Client: My target is a PIN domain protein: MTYVDTSVLVKLYYPETDSKKVSTFFEKRGKPISITNLHVLELENAFNLKLFRKEIQIQEIKLLRTDFESDLTNGILELKNVSGSESFQIAKDLSGKFTFKLGARSLDILHIAQAIFLKTEEFYSLDIKQIALAKTAGLKVIKPLA

The starting minibinder is: SDSFAGLSRRLLRNWEILNEGFNAEVAAELAQIARDLGDSEEGRALRAEIAARVARNEKRVRDFMAEFEEDRRQ

Consultant: All structures and binding effects discussed here are computed predictions, not experimental findings.

Client: Does the binder gain or lose affinity with S3G, L18I and E25A?

Consultant: It gains predicted affinity and becomes the parent, the best design so far, on which variants are built. In the binder's first helix, I18 keeps leucine's contacts with target Y14, I56 and E60, and A25 still meets target Q57. G3, in a loop, nearly lets go of target I76, while binder E67 adds a hydrogen bond to the backbone of target S19. Isoleucine may fit its partly hydrophobic patch better, but no replacement can take sole credit.

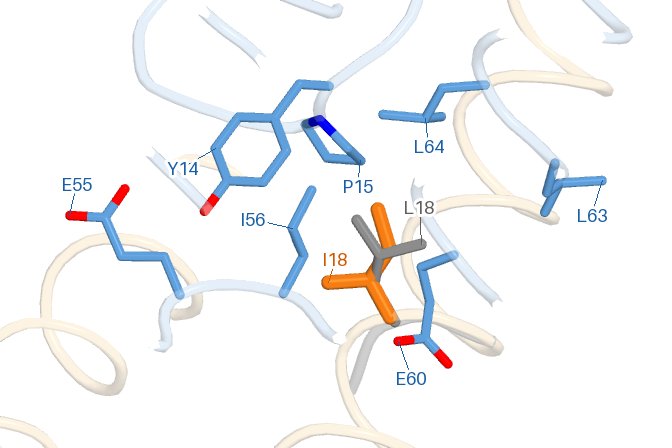
L18I near target Y14, I56 and E60, with the old side chain gray, the new one orange and target residues blue. The close-ups each come from a single predicted structure, whose polar contacts are dashed; the text follows the consensus of the predictions, so the two can differ.

Client: How would you classify the variant with R10K, F22E and F64W?

Consultant: Strongly affinity-reducing in the predictions, so the parent stays. Binder K10 keeps the salt bridge to target D71 but loses arginine's packing against target Y13. E22 gives up the ring's contact with target E55, and binder E29 loses its salt bridge to target K54. In the second helix, W64 retains the old contacts and also reaches target K20. An acid near target E55 may be costly, though the effects are entangled.

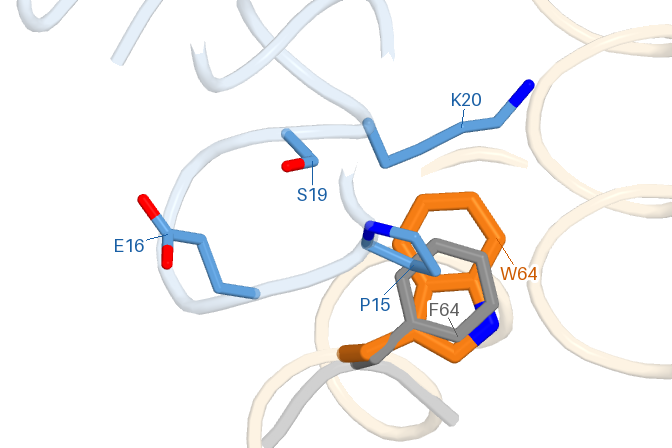
F64W beside target P15, E16, S19 and K20.

Client: What's the binding verdict on L7Y with R10G?

Consultant: Unfavorable: much weaker predicted binding. In the parent, L7 rests against target F26 and E27, while R10 lies along target Y13 and D67 and pairs with target D71. The variant cannot be placed reliably on the target, so its contacts are unknown. Glycine removes the charged side chain and may loosen the first helix, and tyrosine may be too bulky.

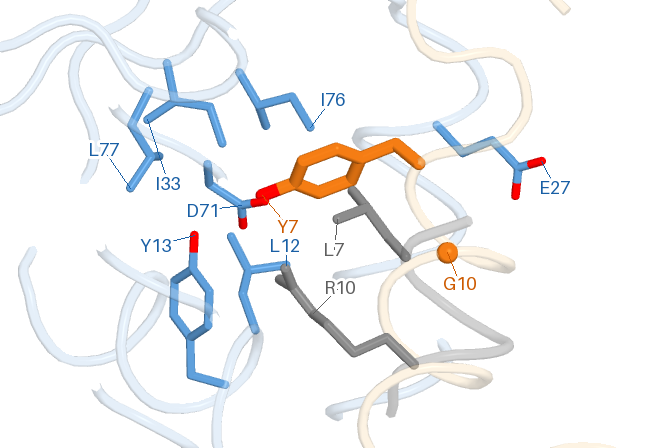
L7Y and R10G with target L12, Y13, E27 and D71.

Client: My colleague thinks the variant with R13E and D71S binds more poorly than the parent. Is that true?

Consultant: No, predicted binding is comparable, and the parent is retained. Binder R13 loses its salt bridge to target D67 on becoming glutamate, and binder D71 loses its bridge to target K20 on becoming serine. Either these pairs contribute little, or new contacts compensate, such as those of binder L11 with target L12 and Y13.

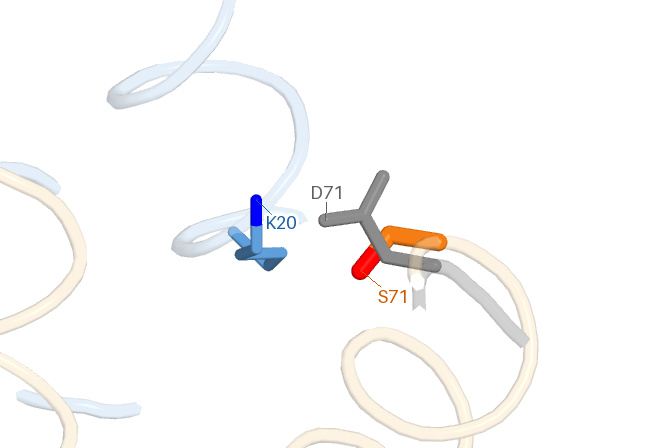
Binder replacement D71S next to target K20.

Client: Do N14M, R53D and R60Y together favor binding or disfavor it?

Consultant: They disfavor it heavily in the model. Binder N14 hydrogen-bonds to target D67 and the backbone of target Y13, whereas methionine only packs against target P15, L63 and L64. In the second helix, Y60 keeps arginine's bond to the backbone of target P15 but loses the one to target Y14. R53D removes a positive charge near target K54, yet forms no lasting contact. The lost hydrogen bonds plausibly outweigh any relief from repulsion.

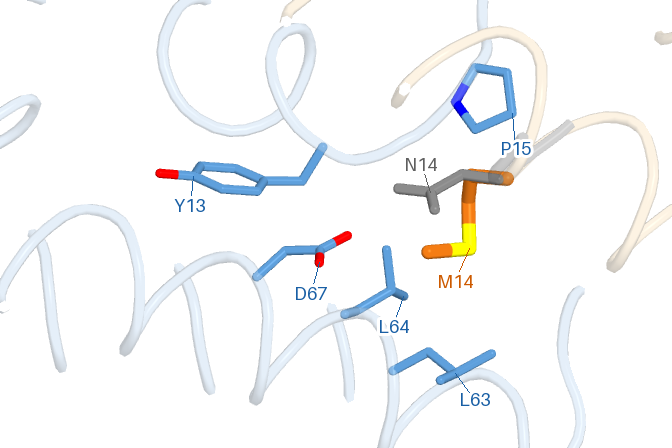
N14M among target Y13, P15, L63, L64 and D67.

Client: Does the variant with F4L, R53D and F64S represent an improvement?

Consultant: No, a predicted regression. Early in the first helix, L4 still touches target G30, K31 and I76, but no longer P32. S64 only grazes target P15, where phenylalanine covered both P15 and S19, and D53 again finds no stable partner. Reduced hydrophobic packing is a reasonable explanation, though it cannot be assigned to one position.

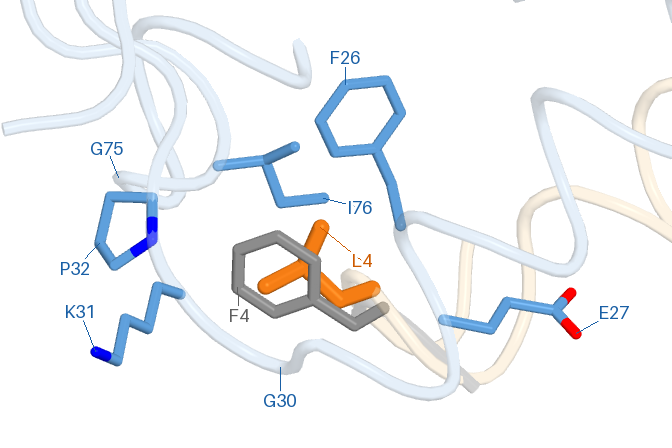
F4L near target G30, K31, P32 and I76.

Client: Is affinity gained or lost with L7N, L11S and E29D?

Consultant: A great deal of predicted affinity is lost. Binder N7 meets target S23 instead of F26 and E27, and S11 hardly reaches target P15 and S19, where leucine sat. The shorter D29 drops the salt bridge to target K54. These leucines lie a helical turn apart, so making both polar probably strips away a continuous nonpolar surface.

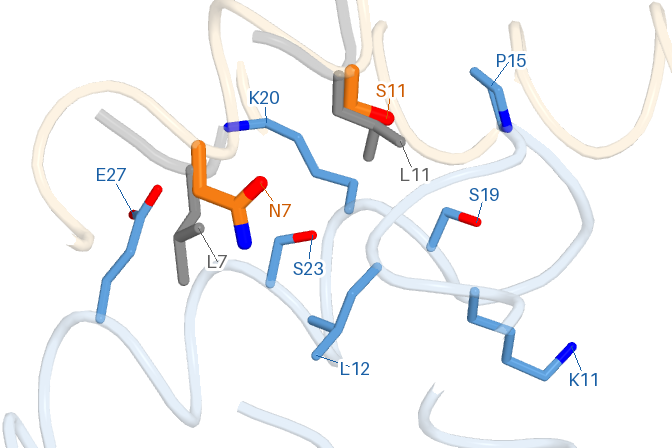
L11S and L7N with target P15, S19, S23 and E27.

Client: Is the variant with L7M, S8K and L11E affinity-enhancing, affinity-reducing or neutral?

Consultant: Affinity-reducing, as modeled. Binder M7 shifts from target F26 and E27 to L12. K8 exchanges serine's hydrogen bonds with target E27 for a salt bridge, and E11 bonds to target S23 instead of resting on P15 and S19. The new polar links apparently fail to repay the lost leucine packing, perhaps because charged groups must shed water to form them.

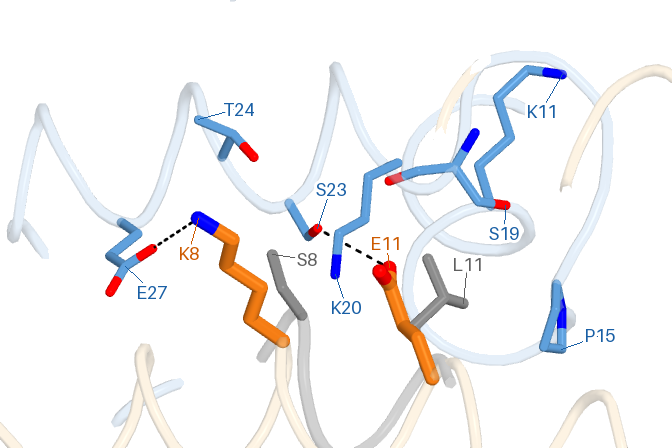
L11E and S8K near target P15, S19, K20, S23 and E27.

Client: What's the verdict on F4V, L7A and L11G?

Consultant: Unfavorable: binding is expected to be far weaker. Binder V4 keeps target I76 and trades G30, K31 and P32 for F26 and E27. Binder A7 and G11 lose the leucines' packing, merely brushing target S23 and P15 respectively. Shrinking all of these side chains likely leaves this end of the first helix poorly supported.

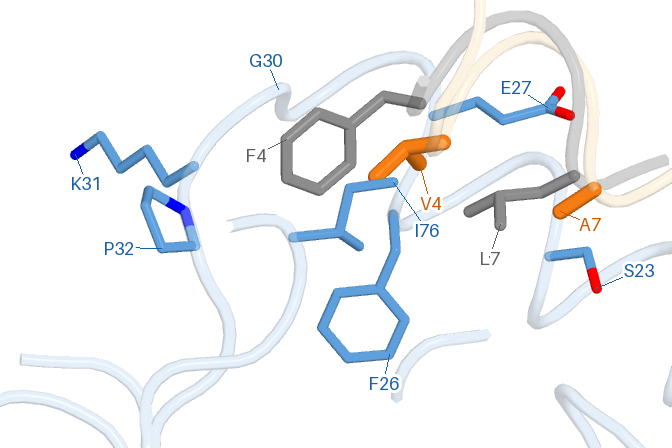
F4V and L7A beside target S23, F26, E27 and I76.

Client: My colleague expects N14Q with W15Q to bind more poorly than the parent. Do you agree?

Consultant: No, it is predicted to bind more strongly, and both replacements enter the parent. Binder Q14 keeps the hydrogen bond to target D67, loses the one to the backbone of target Y13 and adds packing against target L64. Q15 touches target P15 as tryptophan did, so a large ring seems unnecessary there. Binder L11 also picks up target L12 and Y13. Which glutamine helps is unresolved.

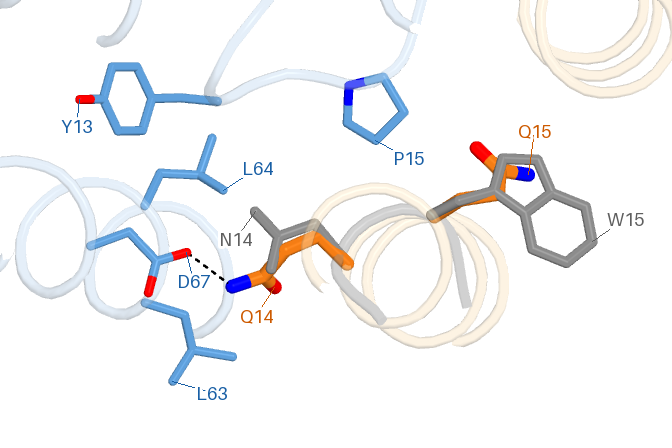
N14Q and W15Q with target Y13, P15, L64 and D67.

Client: Does combining Q14N, F64V and D71A favor binding or disfavor it?

Consultant: The predictions favor it, making this the new parent. Binder N14 regains its bond to the backbone of target Y13. V64 stays against target P15 and E16 while releasing S19, and A71 touches target K20 without the former salt bridge. Binder S8 gains a hydrogen bond to that lysine. Asparagine and glutamine each appear at position 14 in an improved variant, always with other replacements, so neither is shown to be superior.

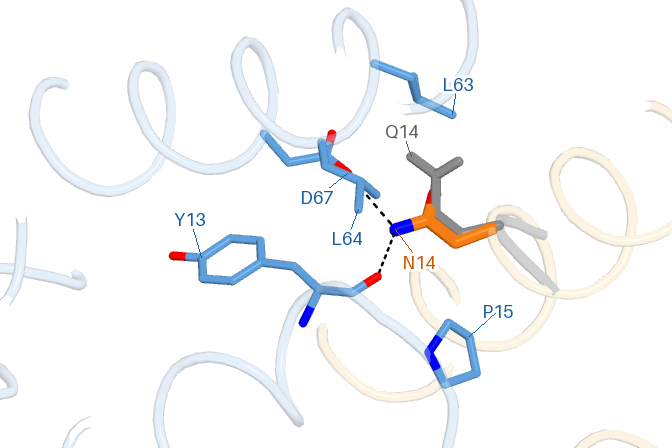
Q14N among target Y13, P15, L64 and D67.

Client: Is F4V with I17E an improvement?

Consultant: No, computed binding is neither better nor worse, so the parent stands. Binder V4 keeps target G30 and I76, leaves K31 and adds F26 and E27. E17 preserves isoleucine's contact with target L63, although its charge lies near target E60. Since valine is tolerated here, the earlier loss with F4V, L7A and L11G probably owes more to the missing leucines.

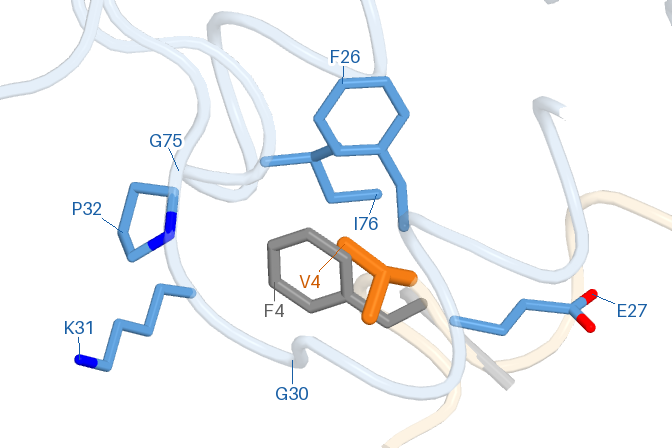
F4V near target F26, E27, G30, K31 and I76.

Client: Does the variant with G21A, A27R and D36E gain or lose affinity?

Consultant: Neither; predicted affinity is about the same, and these replacements are not carried forward. Binder A21 settles against target E60, which glycine scarcely reached, but that small contact brings no evident benefit. Binder positions 27 and 36, also in the first helix, have no persistent contact with the target before or after.

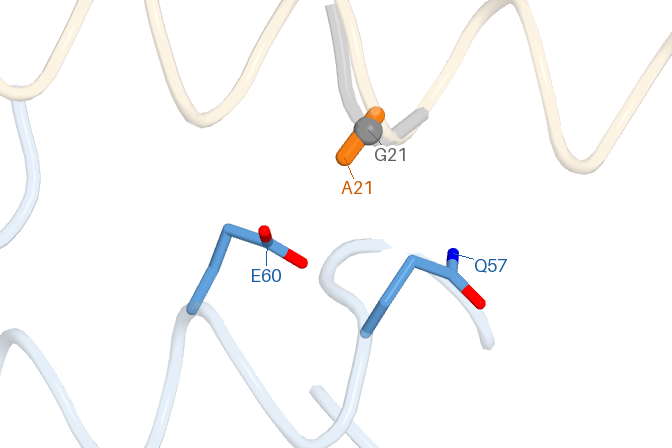
G21A beside target Q57 and E60.

Client: How would you classify I18Y with R60Y?

Consultant: Sharply affinity-reducing in the model. Binder Y18 keeps isoleucine's partners, adds target P15 and L63, and bonds to the backbone of target Y13. Y60 again lacks arginine's hydrogen bond to target Y14. The contacts alone do not explain so large a drop. Crowding at position 18 or the loss of arginine could contribute, and both variants containing R60Y fare badly.

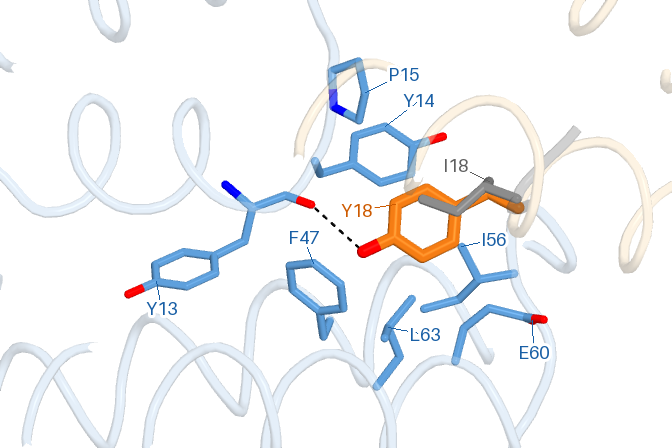
I18Y among target Y13, Y14, P15, I56, E60 and L63.

Client: And the binding verdict on I18D with V64I?

Consultant: Unfavorable: far weaker predicted binding. Binder D18 hydrogen-bonds to target Y14, but loses target I56 and brings a negative charge close to target E60. That seems a poor match for a patch both hydrophobic and acidic. However, I64 also loses valine's contacts with target P15 and E16, so aspartate may not be solely responsible.

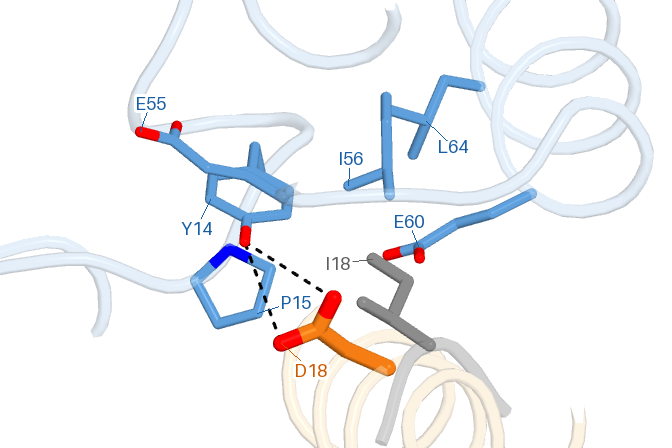
I18D near target Y14, P15, I56 and E60.

Client: Is it true, as my colleague suspects, that L7K with F22E binds more poorly than the parent?

Consultant: Yes, the predictions back your colleague by a wide margin. Binder K7 forms a salt bridge with target D71 but abandons leucine's contact with target F26. E22 loses the packing against target E55, and the bridge from binder E29 to target K54 disappears, as in the other F22E variant. Both positions seem better served by hydrophobic side chains, though neither is tested alone.

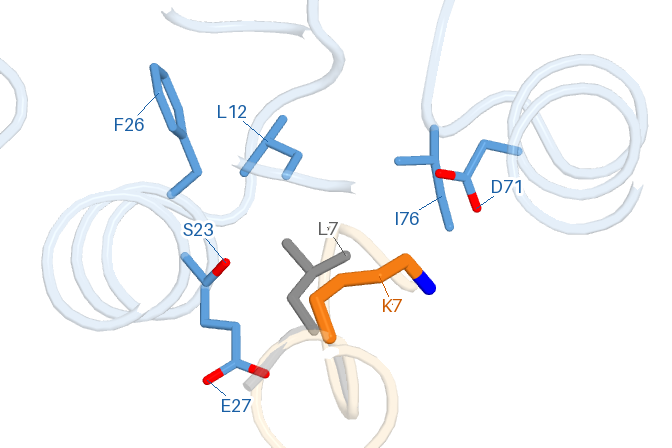
L7K with target F26, E27 and D71.

Client: Which design is best overall?

Consultant: The parent established by Q14N, F64V and D71A, whose predicted binding is far better than the start's, with a confidently modeled interface. Relative to the start, it carries S3G, W15Q, L18I, E25A, F64V and D71A.

Its sequence is: SDGFAGLSRRLLRNQEIINEGFNAAVAAELAQIARDLGDSEEGRALRAEIAARVARNEKRVRDVMAEFEEARRQ

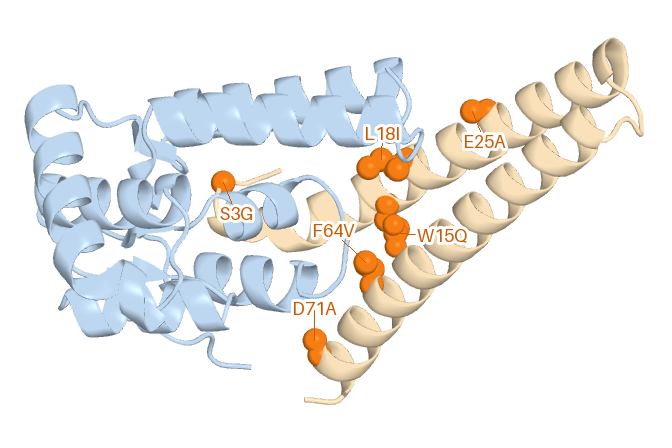
The whole final complex, with the target pale blue, the binder pale orange and side chains that differ from the start as orange spheres.

Client: What does this target want from a binder?

Consultant: The predictions favor a hydrophobic stripe along the first helix: L7 against target F26 and E27, L11 against target L12, P15 and S19, I18 against target Y14 and I56, and F22 against target E55. Around it, they favor specific polar partners: R10 for target D71, an amide at position 14 for target D67, E29 for target K54 and, from the second helix, R60 for target Y14 and the P15 backbone. These preferences are inferred from grouped replacements.

There appears to be latitude at binder positions 4, 13, 17 and 71, while glutamine suffices at 15 and valine at 64. The predictions argue against tiny or polar residues at 7 and 11, acids at 18 and 22, and tyrosines at 18 and 60. Above all, they discourage trading the stripe's packing for an extra hydrogen bond or salt bridge.